# A minibinder against a TfoX C-terminal domain-containing protein

A surface that mixes hydrophobic side chains with charged ones poses a double problem: a binder must cover the nonpolar parts without leaving polar groups buried and unpartnered. The target here, a TfoX C-terminal domain-containing protein from Betaproteobacteria, presents such a surface on its helices and adjoining loops. All structures and binding outcomes below come from computational prediction, not from measurement.

Target sequence, possibly one domain of the protein: MTTTTTNTTTTPTPIERTPNIGPTLASELRGVGIDSLEALMRVGFWDAWLQLRRVNPERDGVPACLALAGAVAGVRWNHLPPRVRADIRQRVKAART

Starting binder, 86 residues: SREEESARLLSELIPILLKNFDKLSEEEKKQVIDFLKDVAKRKIIDVLQSGGVYPVYLYDKNGRVVMWVIRINEKGFPSIYYYVIN

Predicted structure:
Amino acid sequence: MTTTTTNTTTTPTPIERTPNIGPTLASELRGVGIDSLEALMRVGFWDAWLQLRRVNPERDGVPACLALAGAVAGVRWNHLPPRVRADIRQRVKAART
Amino acid sequence: SREEESARLLSELIPILLKNFDKLSEEEKKQVIDFLKDVAKRKIIDVLQSGGVYPVYLYDKNGRVVMWVIRINEKGFPSIYYYVIN
Repeated sequence: MTTTTTNTTTTPTPIERTPNIGPTLASELRGVGIDSLEALMRVGFWDAWLQLRRVNPERDGVPACLALAGAVAGVRWNHLPPRVRADIRQRVKAART
Repeated sequence: SREEESARLLSELIPILLKNFDKLSEEEKKQVIDFLKDVAKRKIIDVLQSGGVYPVYLYDKNGRVVMWVIRINEKGFPSIYYYVIN
């Protein structure tokens, strides 16, 4: 019997196992239908954040949005360039108004 | 192969990054230079072969900041994902 592995599909990374994503944020993401890192990458960090805000308008968005951006970038959020972090903070603050 | 696909993707990306190099901020020029050094050292190919992720951050000519994320997609092929920062 010849076992040939031609499958290039990878198993989705559960959102709970995604770096930067703590238990509370993971639960919120699942609540809006984002259950894997791969889904987050397809949706994008900003649109994902907007979905979270729609469900919970009182959630302070800056730490969560930074965590989402770090997750799609494959880095811890505090390793995002300082200019990128500042731009995200500004974008979140502008969206509140 | 994954290595060949990664090399092809990088060869397509390099001209795009260099097209507006002179108009980049000094910080963005450094990011592009570091990217080119990592290409020359084979670091990006090695990262992609290990399933890792390589982000690149650039301002466009309109002042928008875009994050280009190079990684292996769900089908096992190297891809670039684009995220608008501001």

The starting binder engages the target mainly through its β-strands. Strand 2 lies against target G74, L80, P81, R83 and V84, while strands 3 and 4 and the tail cover target M41, G44, F45, V72 and A73. Binder E27, R71 and E74 form salt bridges with target R83, E38 and R42, respectively. Each step mutates the best design so far and is compared with it.

## Loop position 75, strand 2 and the binder's ends

Step 1 introduces K75M, and predicted affinity is essentially unchanged. At this binder loop position neither lysine nor methionine holds a steady contact with the target, so the positive charge appears to contribute little. The starting design is retained.

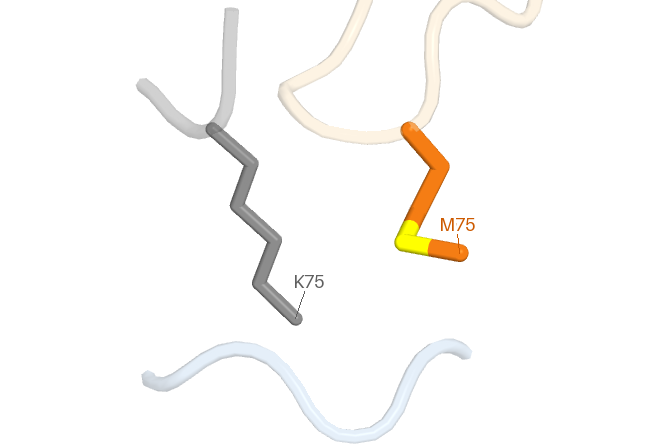
K75M, with the old binder laid onto the new pose and no target residue near enough to draw; close-ups show the old side chain in gray, the new one in orange and target residues in blue. Throughout, dashed lines are the polar contacts of just the one model drawn; the description keeps to bonds found in a majority of the models.

Step 2 makes Y57H, which is predicted to weaken binding greatly. Binder Y57, on strand 2, rests against target L80, P81 and V84, whereas the histidine variant cannot be placed on the target with confidence. A smaller, more polar ring is probably a poor match for this hydrocarbon patch. Tyrosine stays.

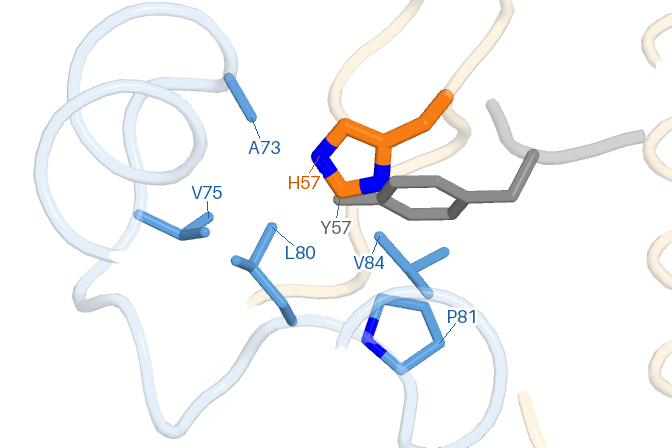
Y57H, shown with target A73, V75, L80, P81 and V84.

In step 3, A7K and K75Y enter together, and the modelled interface improves. Binder position 7, in helix 1, makes no lasting target contact as alanine or lysine. Binder Y75 gains a backbone hydrogen bond to target T9, in the threonine-rich N-terminal stretch. That bond may help, but it does not use the tyrosine ring, and neither mutation is tested alone. Both are carried forward.

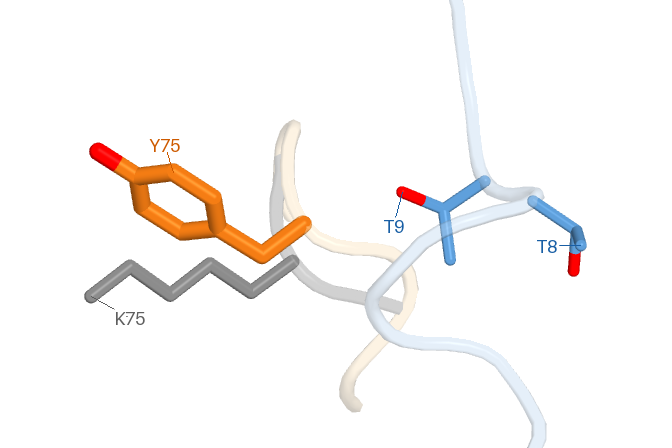
K75Y, shown with target T8 and T9.

Step 4 pairs R8Q with I85V, a combination expected to hurt binding severely. Binder R8, in helix 1, has no steady partner on the target. Binder I85, in the tail, lies against target F45 and V84 and hydrogen-bonds through its backbone to target R91. The variant has no reliable docked arrangement. Valine may underfill the hydrophobic site, although an effect of R8Q on the binder's own fold cannot be excluded. Neither mutation is kept.

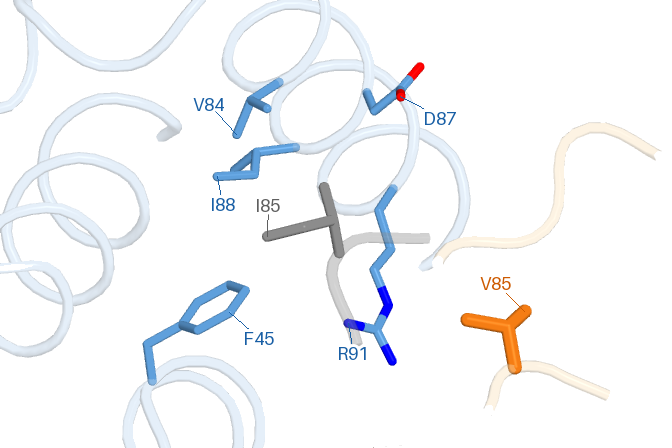
I85V, with the variant laid onto the earlier design's pose, shown with target F45, V84, D87, I88 and R91.

With P55A in step 5, predicted affinity is much higher. Binder P55, on strand 2, only grazes target A73 and V75, and alanine merely grazes A73, but the whole pose shifts. Binder D46 and L48 now reach target P81, and binder V69 meets target V72. The salt bridge from binder E27 to target R83 is lost, as are the contacts of binder V53 with target G74 and binder E74 with target E38.

Proline lacks a backbone NH and restricts strand geometry, so alanine plausibly lets the sheet settle differently against the target. This variant becomes the best design so far.

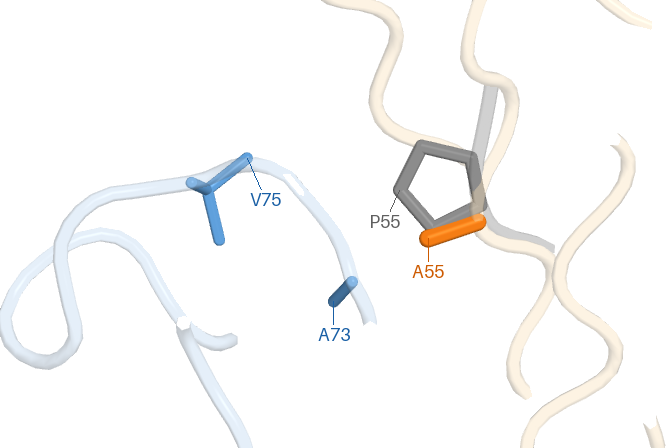
P55A, shown with target A73 and V75.

## Strands 3 and 4 and the loop between them

Step 6 combines Y75L and Y83W, and the modelled interface is about as good as before. Binder Y75 has no steady target contact in the current pose, and leucine finds none. On strand 4, binder Y83 hydrogen-bonds to the backbone of target M41 and lies over target G44, F45 and V72. Tryptophan gives up that bond but covers the same residues along with M41, suggesting that a broader ring can compensate. Neither mutation is adopted.

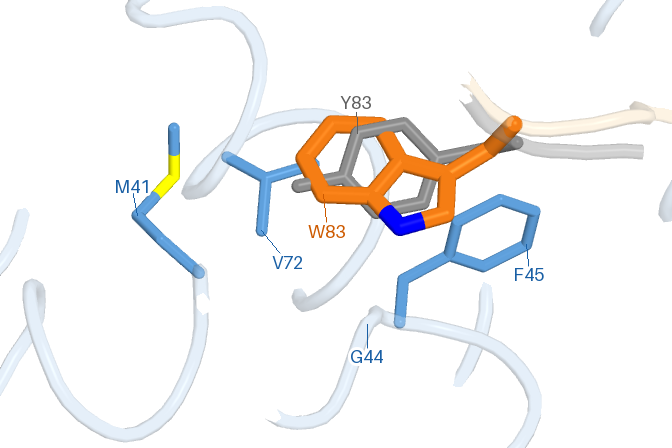
Y83W, shown with target M41, G44, F45 and V72.

Step 7 tests Y83I, and the modelled interface deteriorates. Isoleucine still touches target F45 and V72 but loses both the contact with G44 and the hydrogen bond to M41. Because the tryptophan variant also lacks that bond and holds its level, the likelier cause is the missing aromatic ring, which can lie flat over the surface that a glycine leaves open. Binder Y83 remains.

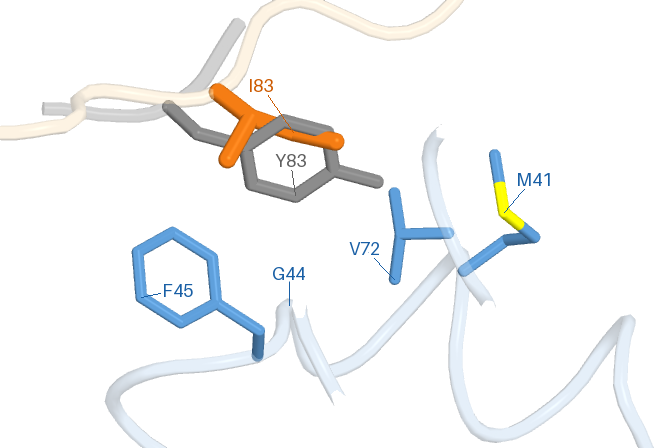
Y83I, shown with target M41, G44, F45 and V72.

E74N, in step 8, leaves predicted binding about where it was. Binder E74, in the loop after strand 3, no longer has the salt bridge to target R42 seen in the starting design, and asparagine has no stable partner either. The negative charge seems dispensable in this pose, but the mutation offers no gain and is dropped.

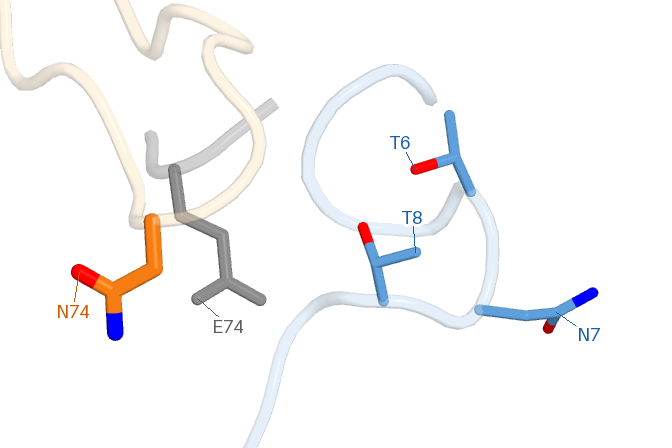
E74N, shown with target T6, N7 and T8.

Step 9 introduces N73Q, which is neither superior nor inferior by the score. Binder N73, on strand 3, makes no regular target contact, and the longer glutamine just brushes target N7. Nearby, binder R71 gains a salt bridge to target E38 but loses its contact with target M41 and its hydrogen bond to the backbone of target A71. These exchanges may cancel, and asparagine is retained.

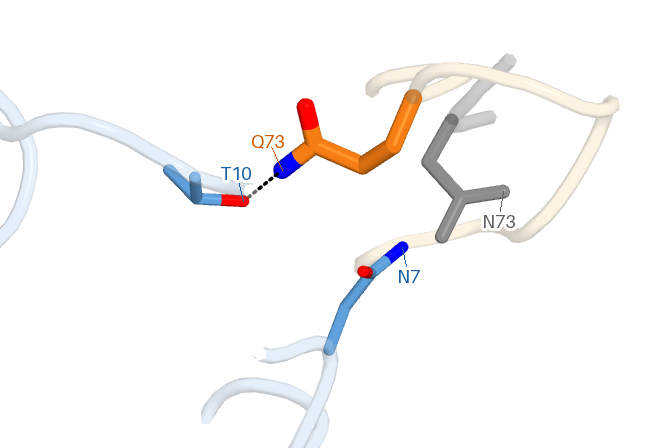
N73Q, shown with target N7 and T10.

In step 10, R71K and E74L together are predicted to weaken binding sharply. Binder R71, on strand 3, leans on target M41 and hydrogen-bonds to the backbone of target A71 and V72, while binder E74 has no steady contact. The prediction for the variant settles on no trustworthy pose. Lysine keeps the charge but lacks the flat guanidinium group that can donate hydrogen bonds in several directions. That is a plausible cause, though E74L may share responsibility. Both mutations are discarded.

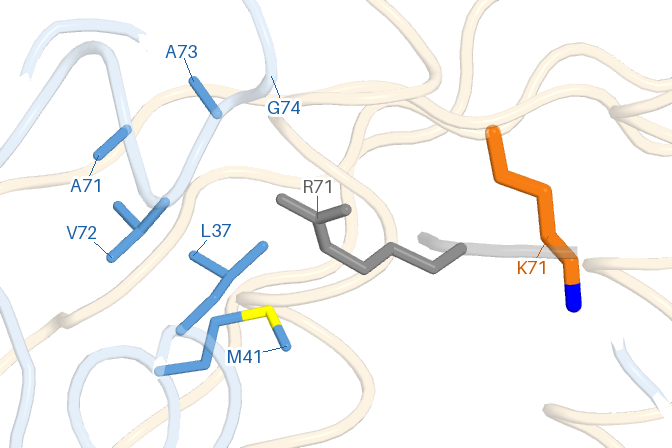
R71K, with the variant laid onto the earlier design's pose, shown with target L37, M41, A71, V72, A73 and G74.

Step 11 makes M67Q, with no appreciable change in predicted affinity. Binder M67, on strand 3, sits against target A73, whereas glutamine only skims target F45, V72 and A73. Elsewhere, binder A55 picks up contact with target A73, and binder V69 trades A73 for target M41. The position appears to tolerate a polar side chain of similar length, but methionine stays.

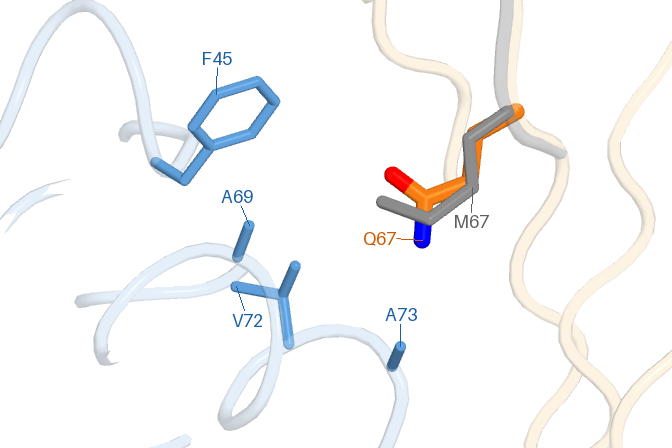
M67Q, shown with target F45, A69, V72 and A73.

Step 12 pairs R71L with E74L, and the result is far inferior by the score. The pose shifts and neither leucine engages the target steadily, so the binder loses arginine's contact with target M41 and its bonds to the A71 and V72 backbone. Together with step 10 and the neutral E74N, this points toward a need for arginine at binder position 71. Both double mutants contain E74L, however, so harm from that leucine remains possible. The best design so far is unchanged.

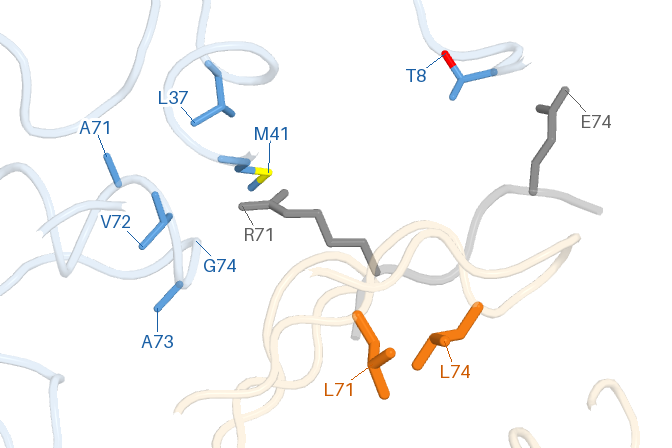
R71L and E74L, shown with target T8, L37, M41, A71, V72, A73 and G74.

## Strands 2 and 4, the tail and loop position 25

Step 13 introduces Y57F, which is predicted to strengthen binding. In the current pose binder Y57 contacts target P81 and V84, and phenylalanine reaches target L80 as well. Binder R71 also regains its salt bridge to target E38 while releasing the backbone of target A71, and binder L48 leaves target P81. The tyrosine hydroxyl has no hydrogen bond to the target, so removing it probably eases burial of the ring. Like the histidine result, this suggests a preference for a nonpolar aromatic. Y57F is carried forward.

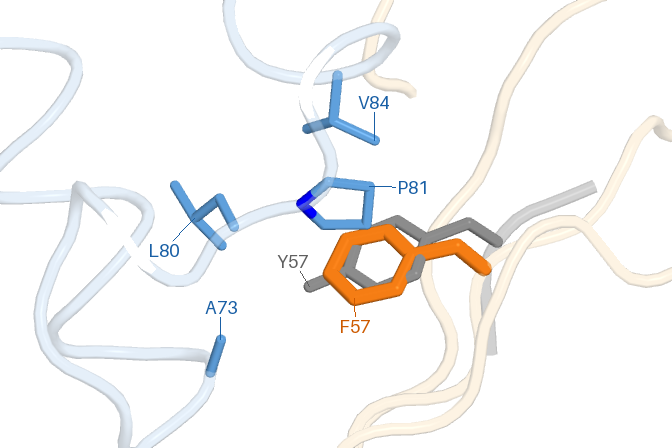
Y57F, shown with target A73, L80, P81 and V84.

Step 14 combines Y81V and I85F, and the modelled interface deteriorates markedly. On strand 4, binder V81 still touches target M41, as the tyrosine does. Binder F85 keeps isoleucine's contacts with target F45 and V84 and adds target I88. Elsewhere, binder D46, M67 and Y83 lose contact with target P81, A73 and M41, respectively. The bulkier F85 might prop the sheet away, or valine might cover M41 too thinly, but the contacts do not settle which. Neither mutation is kept.

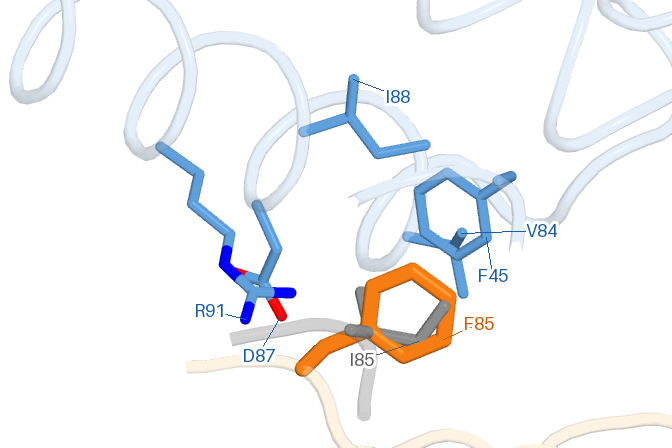
I85F, shown with target F45, V84, D87, I88 and R91.

After Y59F in step 15, predicted affinity is far lower. Binder Y59, on strand 2, both lies against target R83 and hydrogen-bonds to it. With phenylalanine, the binder's placement becomes uncertain. Only the hydroxyl is removed, so its bond to the arginine is probably important. The same substitution thus has opposite predicted effects at binder positions 57 and 59, consistent with one facing hydrocarbon and the other a charged group. Y59 is retained.

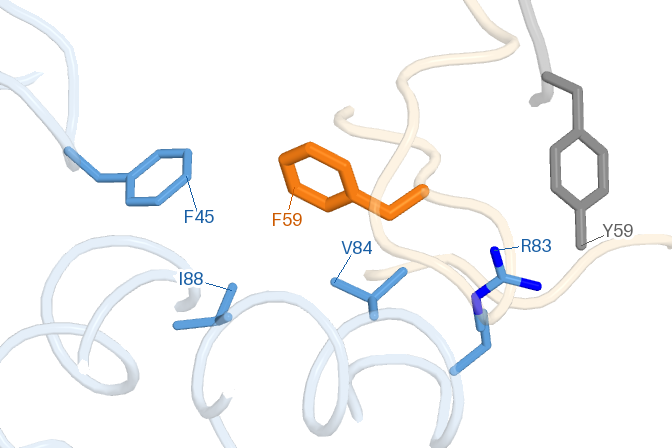
Y59F, with the variant laid onto the earlier design's pose, shown with target F45, R83, V84 and I88.

Step 16 makes S25R, which is expected neither to help nor to hurt. Binder S25, in a loop, hydrogen-bonds to target R83 in the starting design but has no steady contact by this stage. Arginine makes only glancing contact with target T5, T6 and N7, apparently too little to matter. Serine stays.

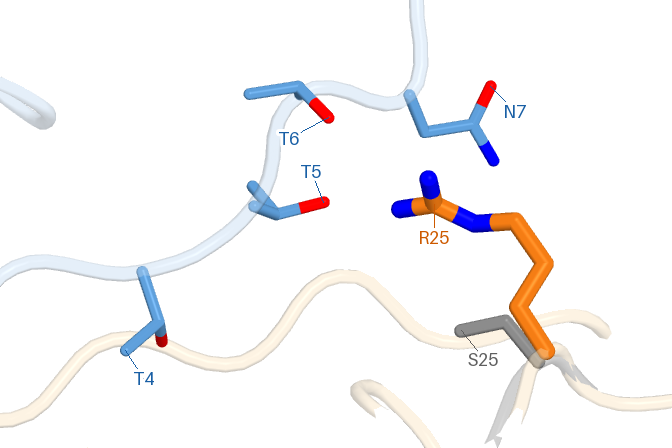
S25R, shown with target T4, T5, T6 and N7.

## The complex as a whole

The best design overall comes from step 13 and carries A7K, P55A, Y57F and K75Y. Its interface is confidently modelled, and it is far superior to the starting binder by the score.

Final sequence: SREEESKRLLSELIPILLKNFDKLSEEEKKQVIDFLKDVAKRKIIDVLQSGGVYAVFLYDKNGRVVMWVIRINEYGFPSIYYYVIN

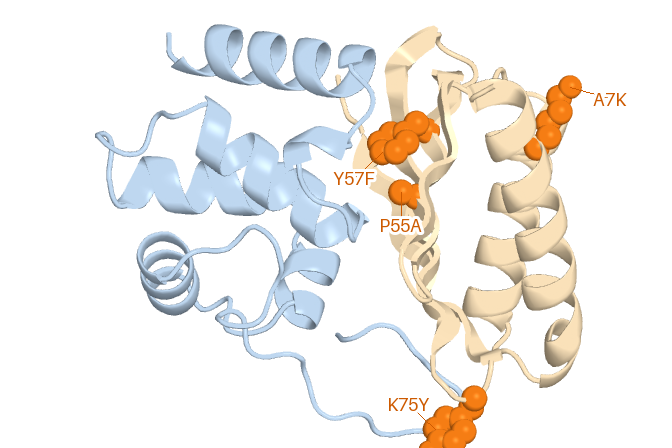
The final complex, with the target in pale blue, the binder in pale orange and side chains that differ from the start as orange spheres.

The predictions favor a β-sheet face with alanine rather than proline at binder position 55, beside target A73, and with aromatic residues matched to their surroundings. Binder position 57 does best with phenylalanine against target L80, P81 and V84, and poorly with histidine. Position 59 needs tyrosine's hydroxyl for target R83. Position 83 wants a large ring over target M41, G44, F45 and V72, where isoleucine falls short.

On less direct evidence, since they change only in double mutants, the predictions also favor keeping binder R71 beside target E38 and M41, binder Y81 on target M41, and binder I85 between target F45 and V84. Binder positions 25, 67, 73, 74 and 75 each accept at least one other residue with little effect. The changes to avoid are making the ring at binder position 57 more polar, removing hydrogen-bonding groups at 59 or 71, and resizing the side chains that cover target M41 and F45 other than by one large ring for another.